# Engineering a nanobody against an acylphosphatase

A glutamate projects from a helix of the Methanolobus acylphosphatase, one turn away from a leucine. Alongside runs a strand of alternating charged and nonpolar residues, and together helix and strand form the site for a designed nanobody. Every structure and binding outcome described here is computed, not measured.

Target sequence: MQDVNTNAEAHASATILVSGRVQGVYFRKFTVDNATELGLTGFAKNLPDGRVEVVAEGKRADIEKLLGLLGEGPSHAAVKDLDVNWSSYSGKFTDFRIHR

Starting nanobody: QVQLQESGGGLVQAGGSLRLSCAASGSVTSSDLMGWYRQAPGKQREFVAISLDTVANPAGSVKGRFTISRDNAKNTVYLQMNSLEPEDTAVYYCNVNAGTGRYWGQGTQVTVSA

This is the structural model for those sequences.
Amino acid sequence: MQDVNTNAEAHASATILVSGRVQGVYFRKFTVDNATELGLTGFAKNLPDGRVEVVAEGKRADIEKLLGLLGEGPSHAAVKDLDVNWSSYSGKFTDFRIHR
Amino acid sequence: QVQLQESGGGLVQAGGSLRLSCAASGSVTSSDLMGWYRQAPGKQREFVAISLDTVANPAGSVKGRFTISRDNAKNTVYLQMNSLEPEDTAVYYCNVNAGTGRYWGQGTQVTVSA
């Protein structure tokens, strides 16, 4: 419904690659908790190269709030970089979970 | 291609404030993400904030002391830094994440004295 109205920021998808000390510090749980609170769907996944991949879908403004939270991270994380790639909303996710 | 120019750095006493500016020129649009990063001596670069367009408001500040805002008519992003502390001393870099790649400014020095 919202994607038909005049609001250019209705729904979007973002793939976010998070670099730094971000694995083994509860980063994926932090992400899932915050994304769920924001009403977003998608997943957070540890990559073999040490990064965390976050795929988030929902309102663009809420994804941008999540980006701010990811930049801070949980207390033991140290984020060095956020690489964000936007794409079209897919609608294929029903919740936000850790992807194994 | 995109060119970025940071300004507004300088020397300030602890507890003070500074406002950084980053003017973008070239192939940049209001939907491209602009952000701030910083690098302190002997440390790795770290994320500070990303900007939203003026309608969606800027992303929240790091530690609640910094506020990001954007003027799309000028392709300029601002970082308002309040309650500055010596650990905020760093070179601050502007970044654009555009469809053609990521672009970085040359940086502006912020020095916070005790």

Residues are numbered sequentially along each chain, not by an antibody scheme. In the starting model, binder Tyr37, Asn97 and Arg102 hydrogen-bond to the backbone of the target strand, while binder Ile50 and Leu52 rest on the helix. Each mutant is built on and compared with the current lead, initially this design.

## 1. L33I

According to the model, L33I likely has no effect on binding. Leu33, in CDR1, lies against target Val84 and Trp86. Isoleucine keeps only the Val84 contact and the pose shifts, suggesting that touching Trp86 is dispensable. Leu33 stays.

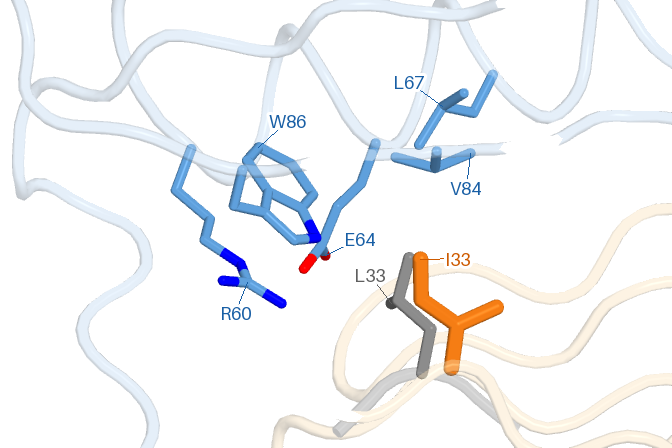
L33I near target Val84 and Trp86, with the old side chain gray, the new one orange and target residues blue. Dashes in these pictures mark polar contacts in a single prediction; the description keeps to bonds found in a majority of the models.

## 2. L33Y

After L33Y, the binder is predicted to show a large loss in affinity relative to the current lead. Where leucine meets target Val84 and Trp86, tyrosine yields no reliable docking. Its large, polar-tipped ring may not fit there, and the substitution is dropped.

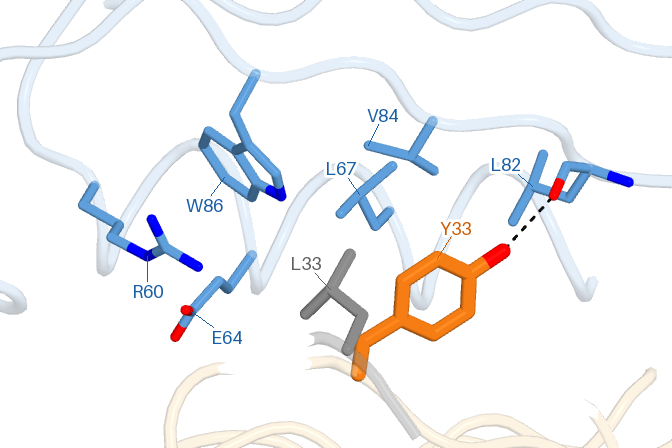
L33Y with target Leu67, Val84 and Trp86.

## 3. P58A

The binder bearing P58A far outperforms the current lead in the predictions. Pro58, in CDR2, has no consistent partner, and alanine only grazes target Glu72. The pose shifts, however: the backbone of binder Thr54 now hydrogen-bonds to target Glu64, and binder Val55 meets target Glu64 and Lys65. Removing proline's constraint plausibly lets the loop settle onto the helix. P58A is carried forward.

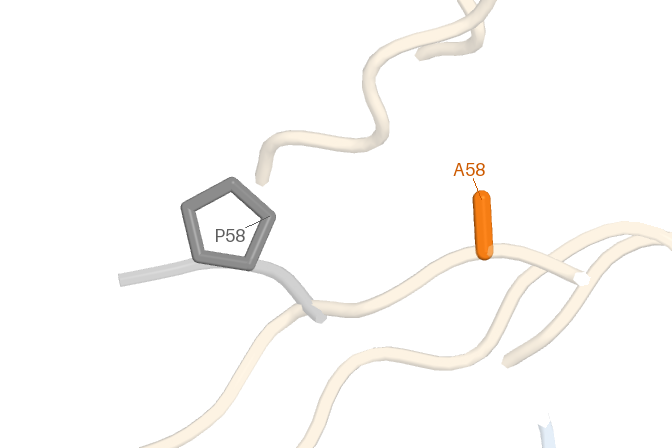
P58A, with the old binder superimposed on the new pose.

## 4. T54A

What T54A does, in essence, is leave predicted binding as it was. CDR2 loses a side-chain hydrogen bond to target Glu64 but keeps the backbone one, and alanine lies against target Ala61 and Glu64. Binder Glu46 reaches target Lys80, while binder Asp53 approaches the like-charged Glu64. Gains and losses may cancel, and Thr54 stays.

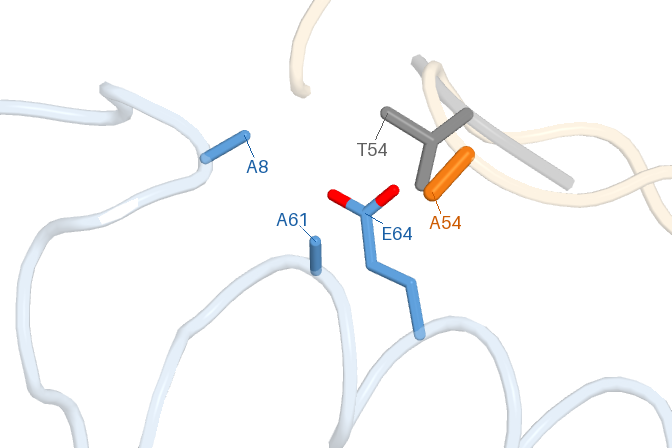
T54A beside target Ala61 and Glu64.

## 5. S31L/N97Q

In the S31L/N97Q mutant, predicted recognition of the target is improved over the current lead. In CDR1, Leu31 preserves serine's contact with target Thr6 and its backbone hydrogen bond to target Arg60. In CDR3, Asn97 bonds to target Asp83 and the Val84 backbone, whereas the longer glutamine bonds to the backbones of both Leu82 and Val84. Binder Glu46 also gains contact with target Lys80. Neither substitution can be credited alone, and both are kept.

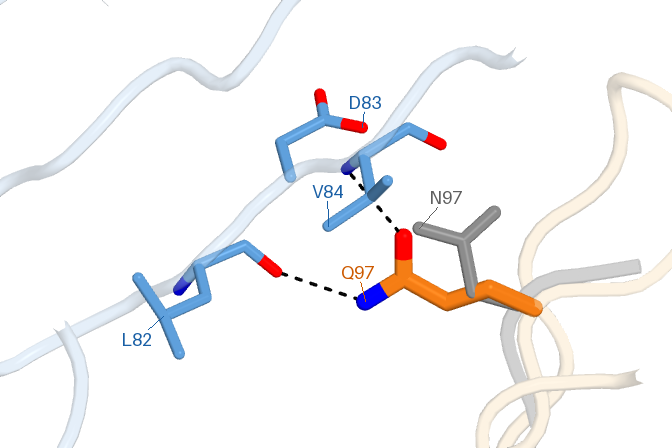
N97Q beside target Leu82, Asp83 and Val84.

## 6. D53P

With D53P, predicted binding goes up. Asp53, in CDR2, hydrogen-bonds through its backbone to target Glu64. Proline leans against that residue instead, and binder Thr54 gains contact with target Ala61. Removing a negative charge beside a glutamate may help, as may stiffening the loop. This mutant becomes the current lead.

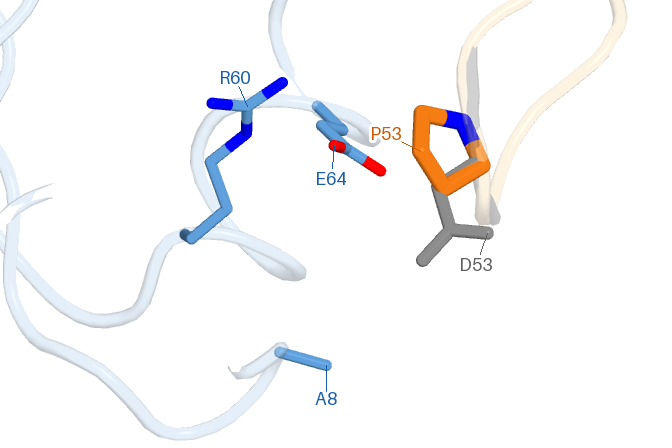
D53P near target Arg60 and Glu64.

## 7. Q97W

According to the model, Q97W likely diminishes binding greatly. Tryptophan rests on target Asp83 but forfeits glutamine's hydrogen bonds to the strand backbone. Binder Leu31, Thr54 and Arg102 also lose contacts with target Arg60, Ala61 and Asp83, respectively. Bulk seems a poor replacement for a well-placed amide, and Gln97 stays.

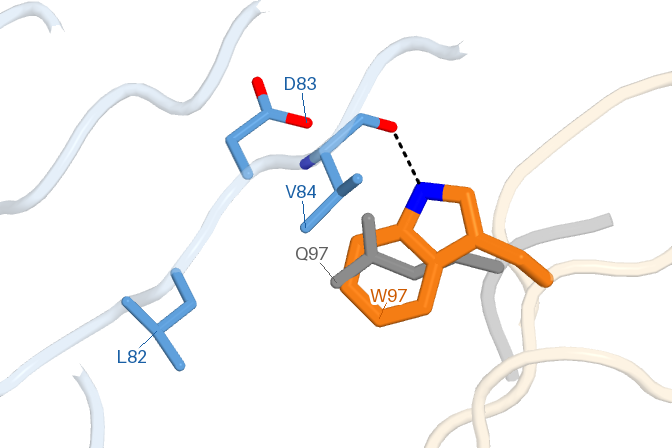
Q97W against target Leu82, Asp83 and Val84.

## 8. L52W

After L52W, the binder is expected to show a steep loss in affinity. Leu52, in CDR2, sits against target Glu64 and Leu67, but the tryptophan mutant cannot be placed with confidence. The fused rings may be hard to accommodate, though no contacts are available to confirm this. Leu52 is retained.

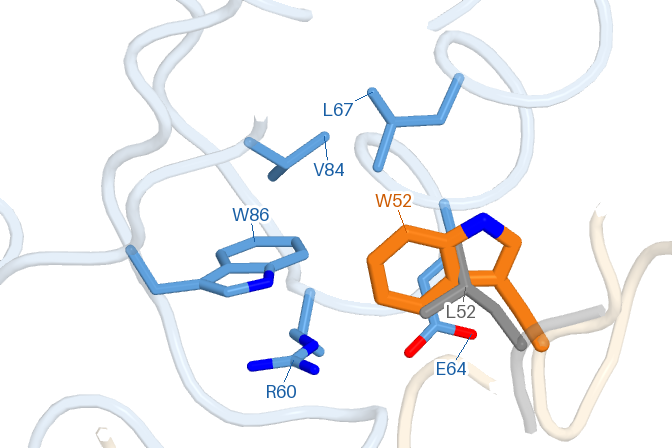
L52W with target Glu64, Leu67 and Trp86.

## 9. P53Y/T54K

The binder bearing P53Y/T54K is predicted to underperform the current lead. Tyr53 contacts target Val4 in place of Glu64. Lys54 merely brushes target Asn5 and Glu64, giving up threonine's hydrogen bonds and its contact with target Ala61. A looser hold on the helix is a likely cause, although the two effects cannot be separated. Neither substitution is kept.

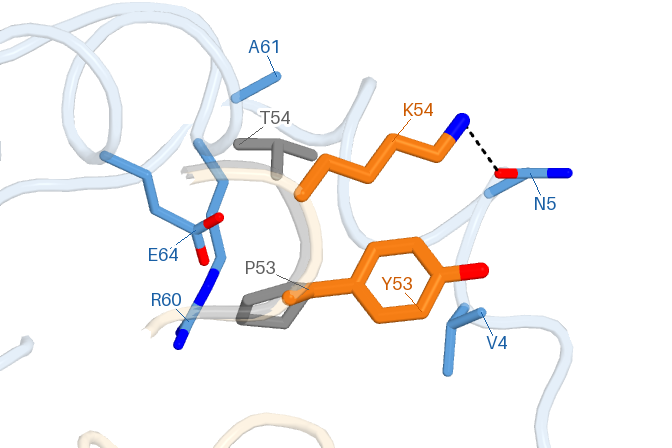
P53Y/T54K near target Val4, Asn5, Ala61 and Glu64.

## 10. R102Y

What R102Y does is sharply reduce predicted binding. Arg102, in CDR3, forms a salt bridge with target Asp81, hydrogen-bonds to the Leu82 backbone and lies along Asp83. Tyrosine gives no dependable pose, plausibly because this acidic stretch favors arginine's charge and hydrogen-bond donors. Arg102 stays.

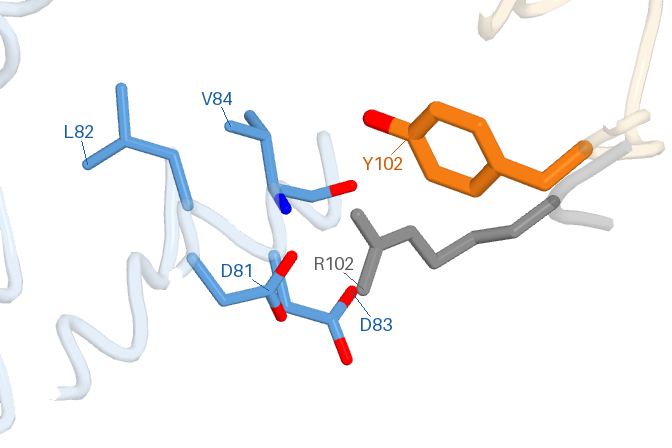
R102Y overlaid on the earlier design's pose, beside target Asp81, Leu82 and Asp83.

## 11. L31F/I50F

In the L31F/I50F mutant, modelled recognition is far poorer than in the current lead. Phe31 keeps the backbone bond to target Arg60 and touches target Thr6. In CDR2, Phe50 presses on target Leu67, Gly68 and Leu82, which isoleucine only skims. Yet binder Leu33 and Thr54 lose their contacts with target Val84 and Ala61, and binder Phe47 loses its backbone pairing with target Val79. Added bulk may wedge the surfaces apart. The pair is discarded.

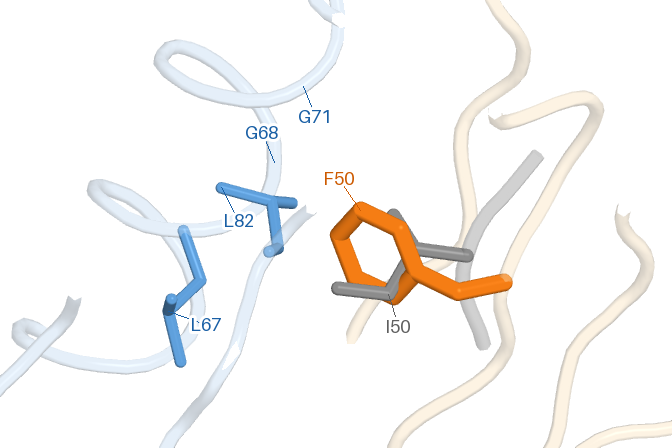
I50F against target Leu67, Gly68 and Leu82.

## 12. N57D/A58L

With N57D/A58L, computed binding goes far down. Asn57, in CDR2, hydrogen-bonds to target Glu72 and the Gly68 backbone. Aspartate loses both bonds and sets a negative charge near Glu72, which Leu58, like alanine, hardly reaches. Binder Val55 also leaves target Lys65. Repulsion is a reasonable explanation, but the leucine may contribute. Neither substitution is kept.

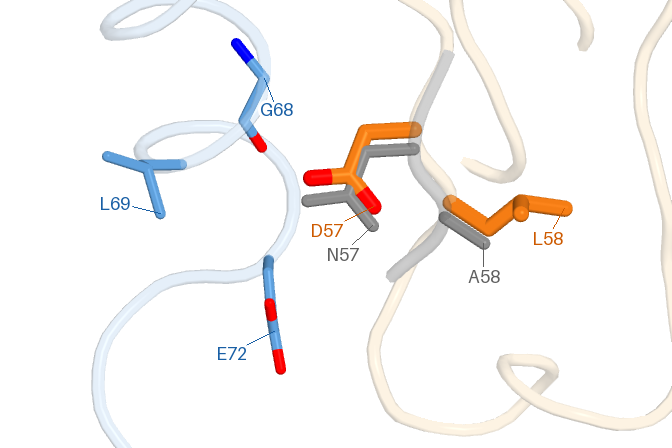
N57D/A58L near target Gly68, Leu69 and Glu72.

## 13. R102F

According to the model, R102F likely diminishes binding severely. Phenylalanine cannot reproduce arginine's salt bridge to target Asp81, and no trustworthy pose emerges. Since the ring fares badly with or without a hydroxyl, losing arginine's chemistry is the probable shared cause. The current lead stands.

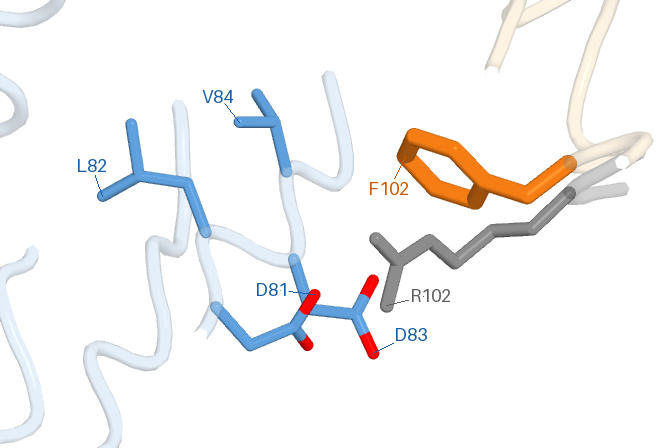
R102F overlaid on the earlier design's pose, beside target Asp81, Leu82 and Asp83.

## 14. L31E/L52Y

After L31E/L52Y, the binder is expected to show roughly the affinity of the current lead. Glu31 keeps the backbone bond to target Arg60. Tyr52 retains leucine's contacts with target Glu64 and Leu67, and both touches and hydrogen-bonds to target Trp86. Binder Ile50 settles against Leu67, while binder Pro53 leaves Glu64. The exchange appears even, and the pair is not adopted.

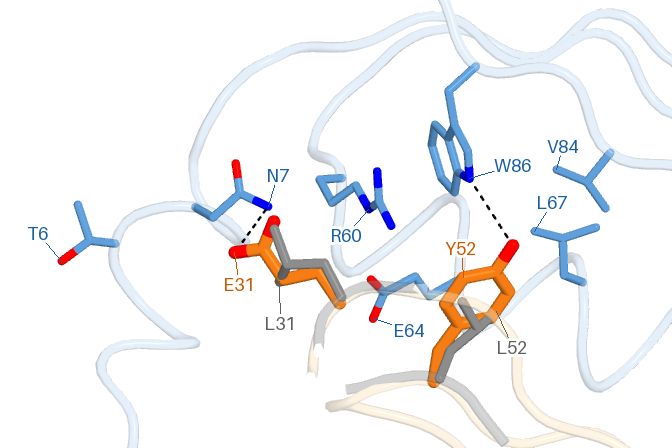
L31E/L52Y with target Arg60, Glu64, Leu67 and Trp86.

## 15. L31F

The binder bearing L31F is predicted to perform like the current lead. The backbone bond to target Arg60 persists, and added contact with target Thr6 brings no evident benefit. This points to I50F, alone or in combination, as the source of the loss in mutant 11. Leu31 stays.

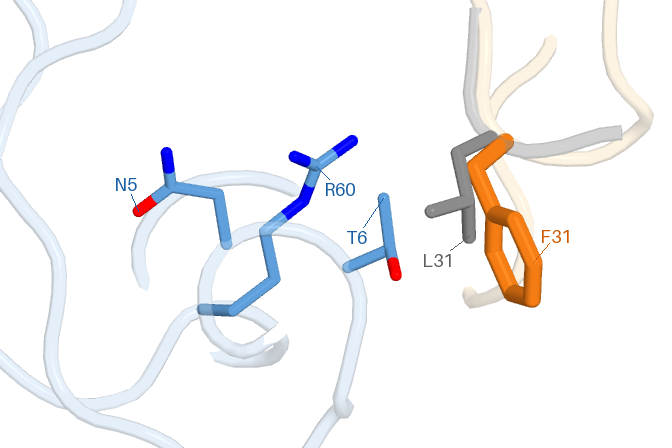
L31F near target Asn5, Thr6 and Arg60.

## 16. L52F

What L52F does is greatly reduce predicted binding. Phenylalanine keeps target Glu64 and Leu67 and reaches Trp86, but binder Phe47 loses its backbone bond with target Val79, and binder Pro53 and Thr54 lose packing against the helix. A ring here seems to disturb other contacts. In mutant 14, tyrosine's hydrogen bond or the accompanying Glu31 may compensate. Leu52 stays.

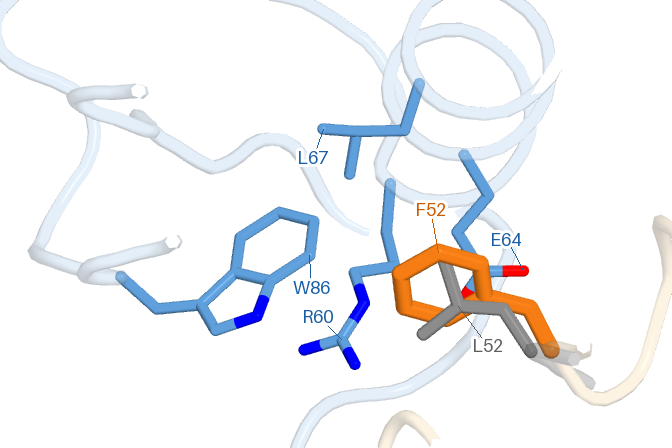
L52F beside target Glu64, Leu67 and Trp86.

## The resulting design

The best design is mutant 6, which carries S31L/D53P/P58A/N97Q and is predicted to bind far better than the start, with a confidently modelled interface.

Final sequence: QVQLQESGGGLVQAGGSLRLSCAASGSVTSLDLMGWYRQAPGKQREFVAISLPTVANAAGSVKGRFTISRDNAKNTVYLQMNSLEPEDTAVYYCNVQAGTGRYWGQGTQVTVSA

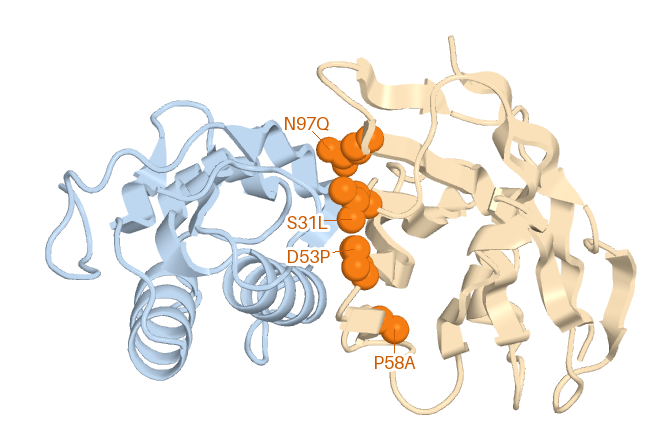
The final complex, with the target pale blue, the binder pale orange and side chains that differ from the start as orange spheres.

## What this target wants

Along the target strand, the predictions favor polar partners: binder Arg102 for the charge of target Asp81, and an amide at binder position 97 for the exposed backbone. Binder Tyr37 and Phe47 also hydrogen-bond to this strand, though neither is varied here. An aliphatic residue at binder position 33 covers target Val84.

Along the helix, they favor a closely seated CDR2, with leucine at 52, proline at 53, alanine rather than proline at 58, and probably a neutral amide at 57 facing target Glu72. Binder position 54 accepts threonine or alanine, and position 31, which bonds through its backbone, appears tolerant.

The predictions argue against aromatic replacements at binder positions 33, 97, 102 and probably 50, and against phenylalanine or tryptophan at 52. Acidic side chains beside target Glu64 or Glu72 also seem best avoided, as does bulk that gains a local contact at the expense of those around it.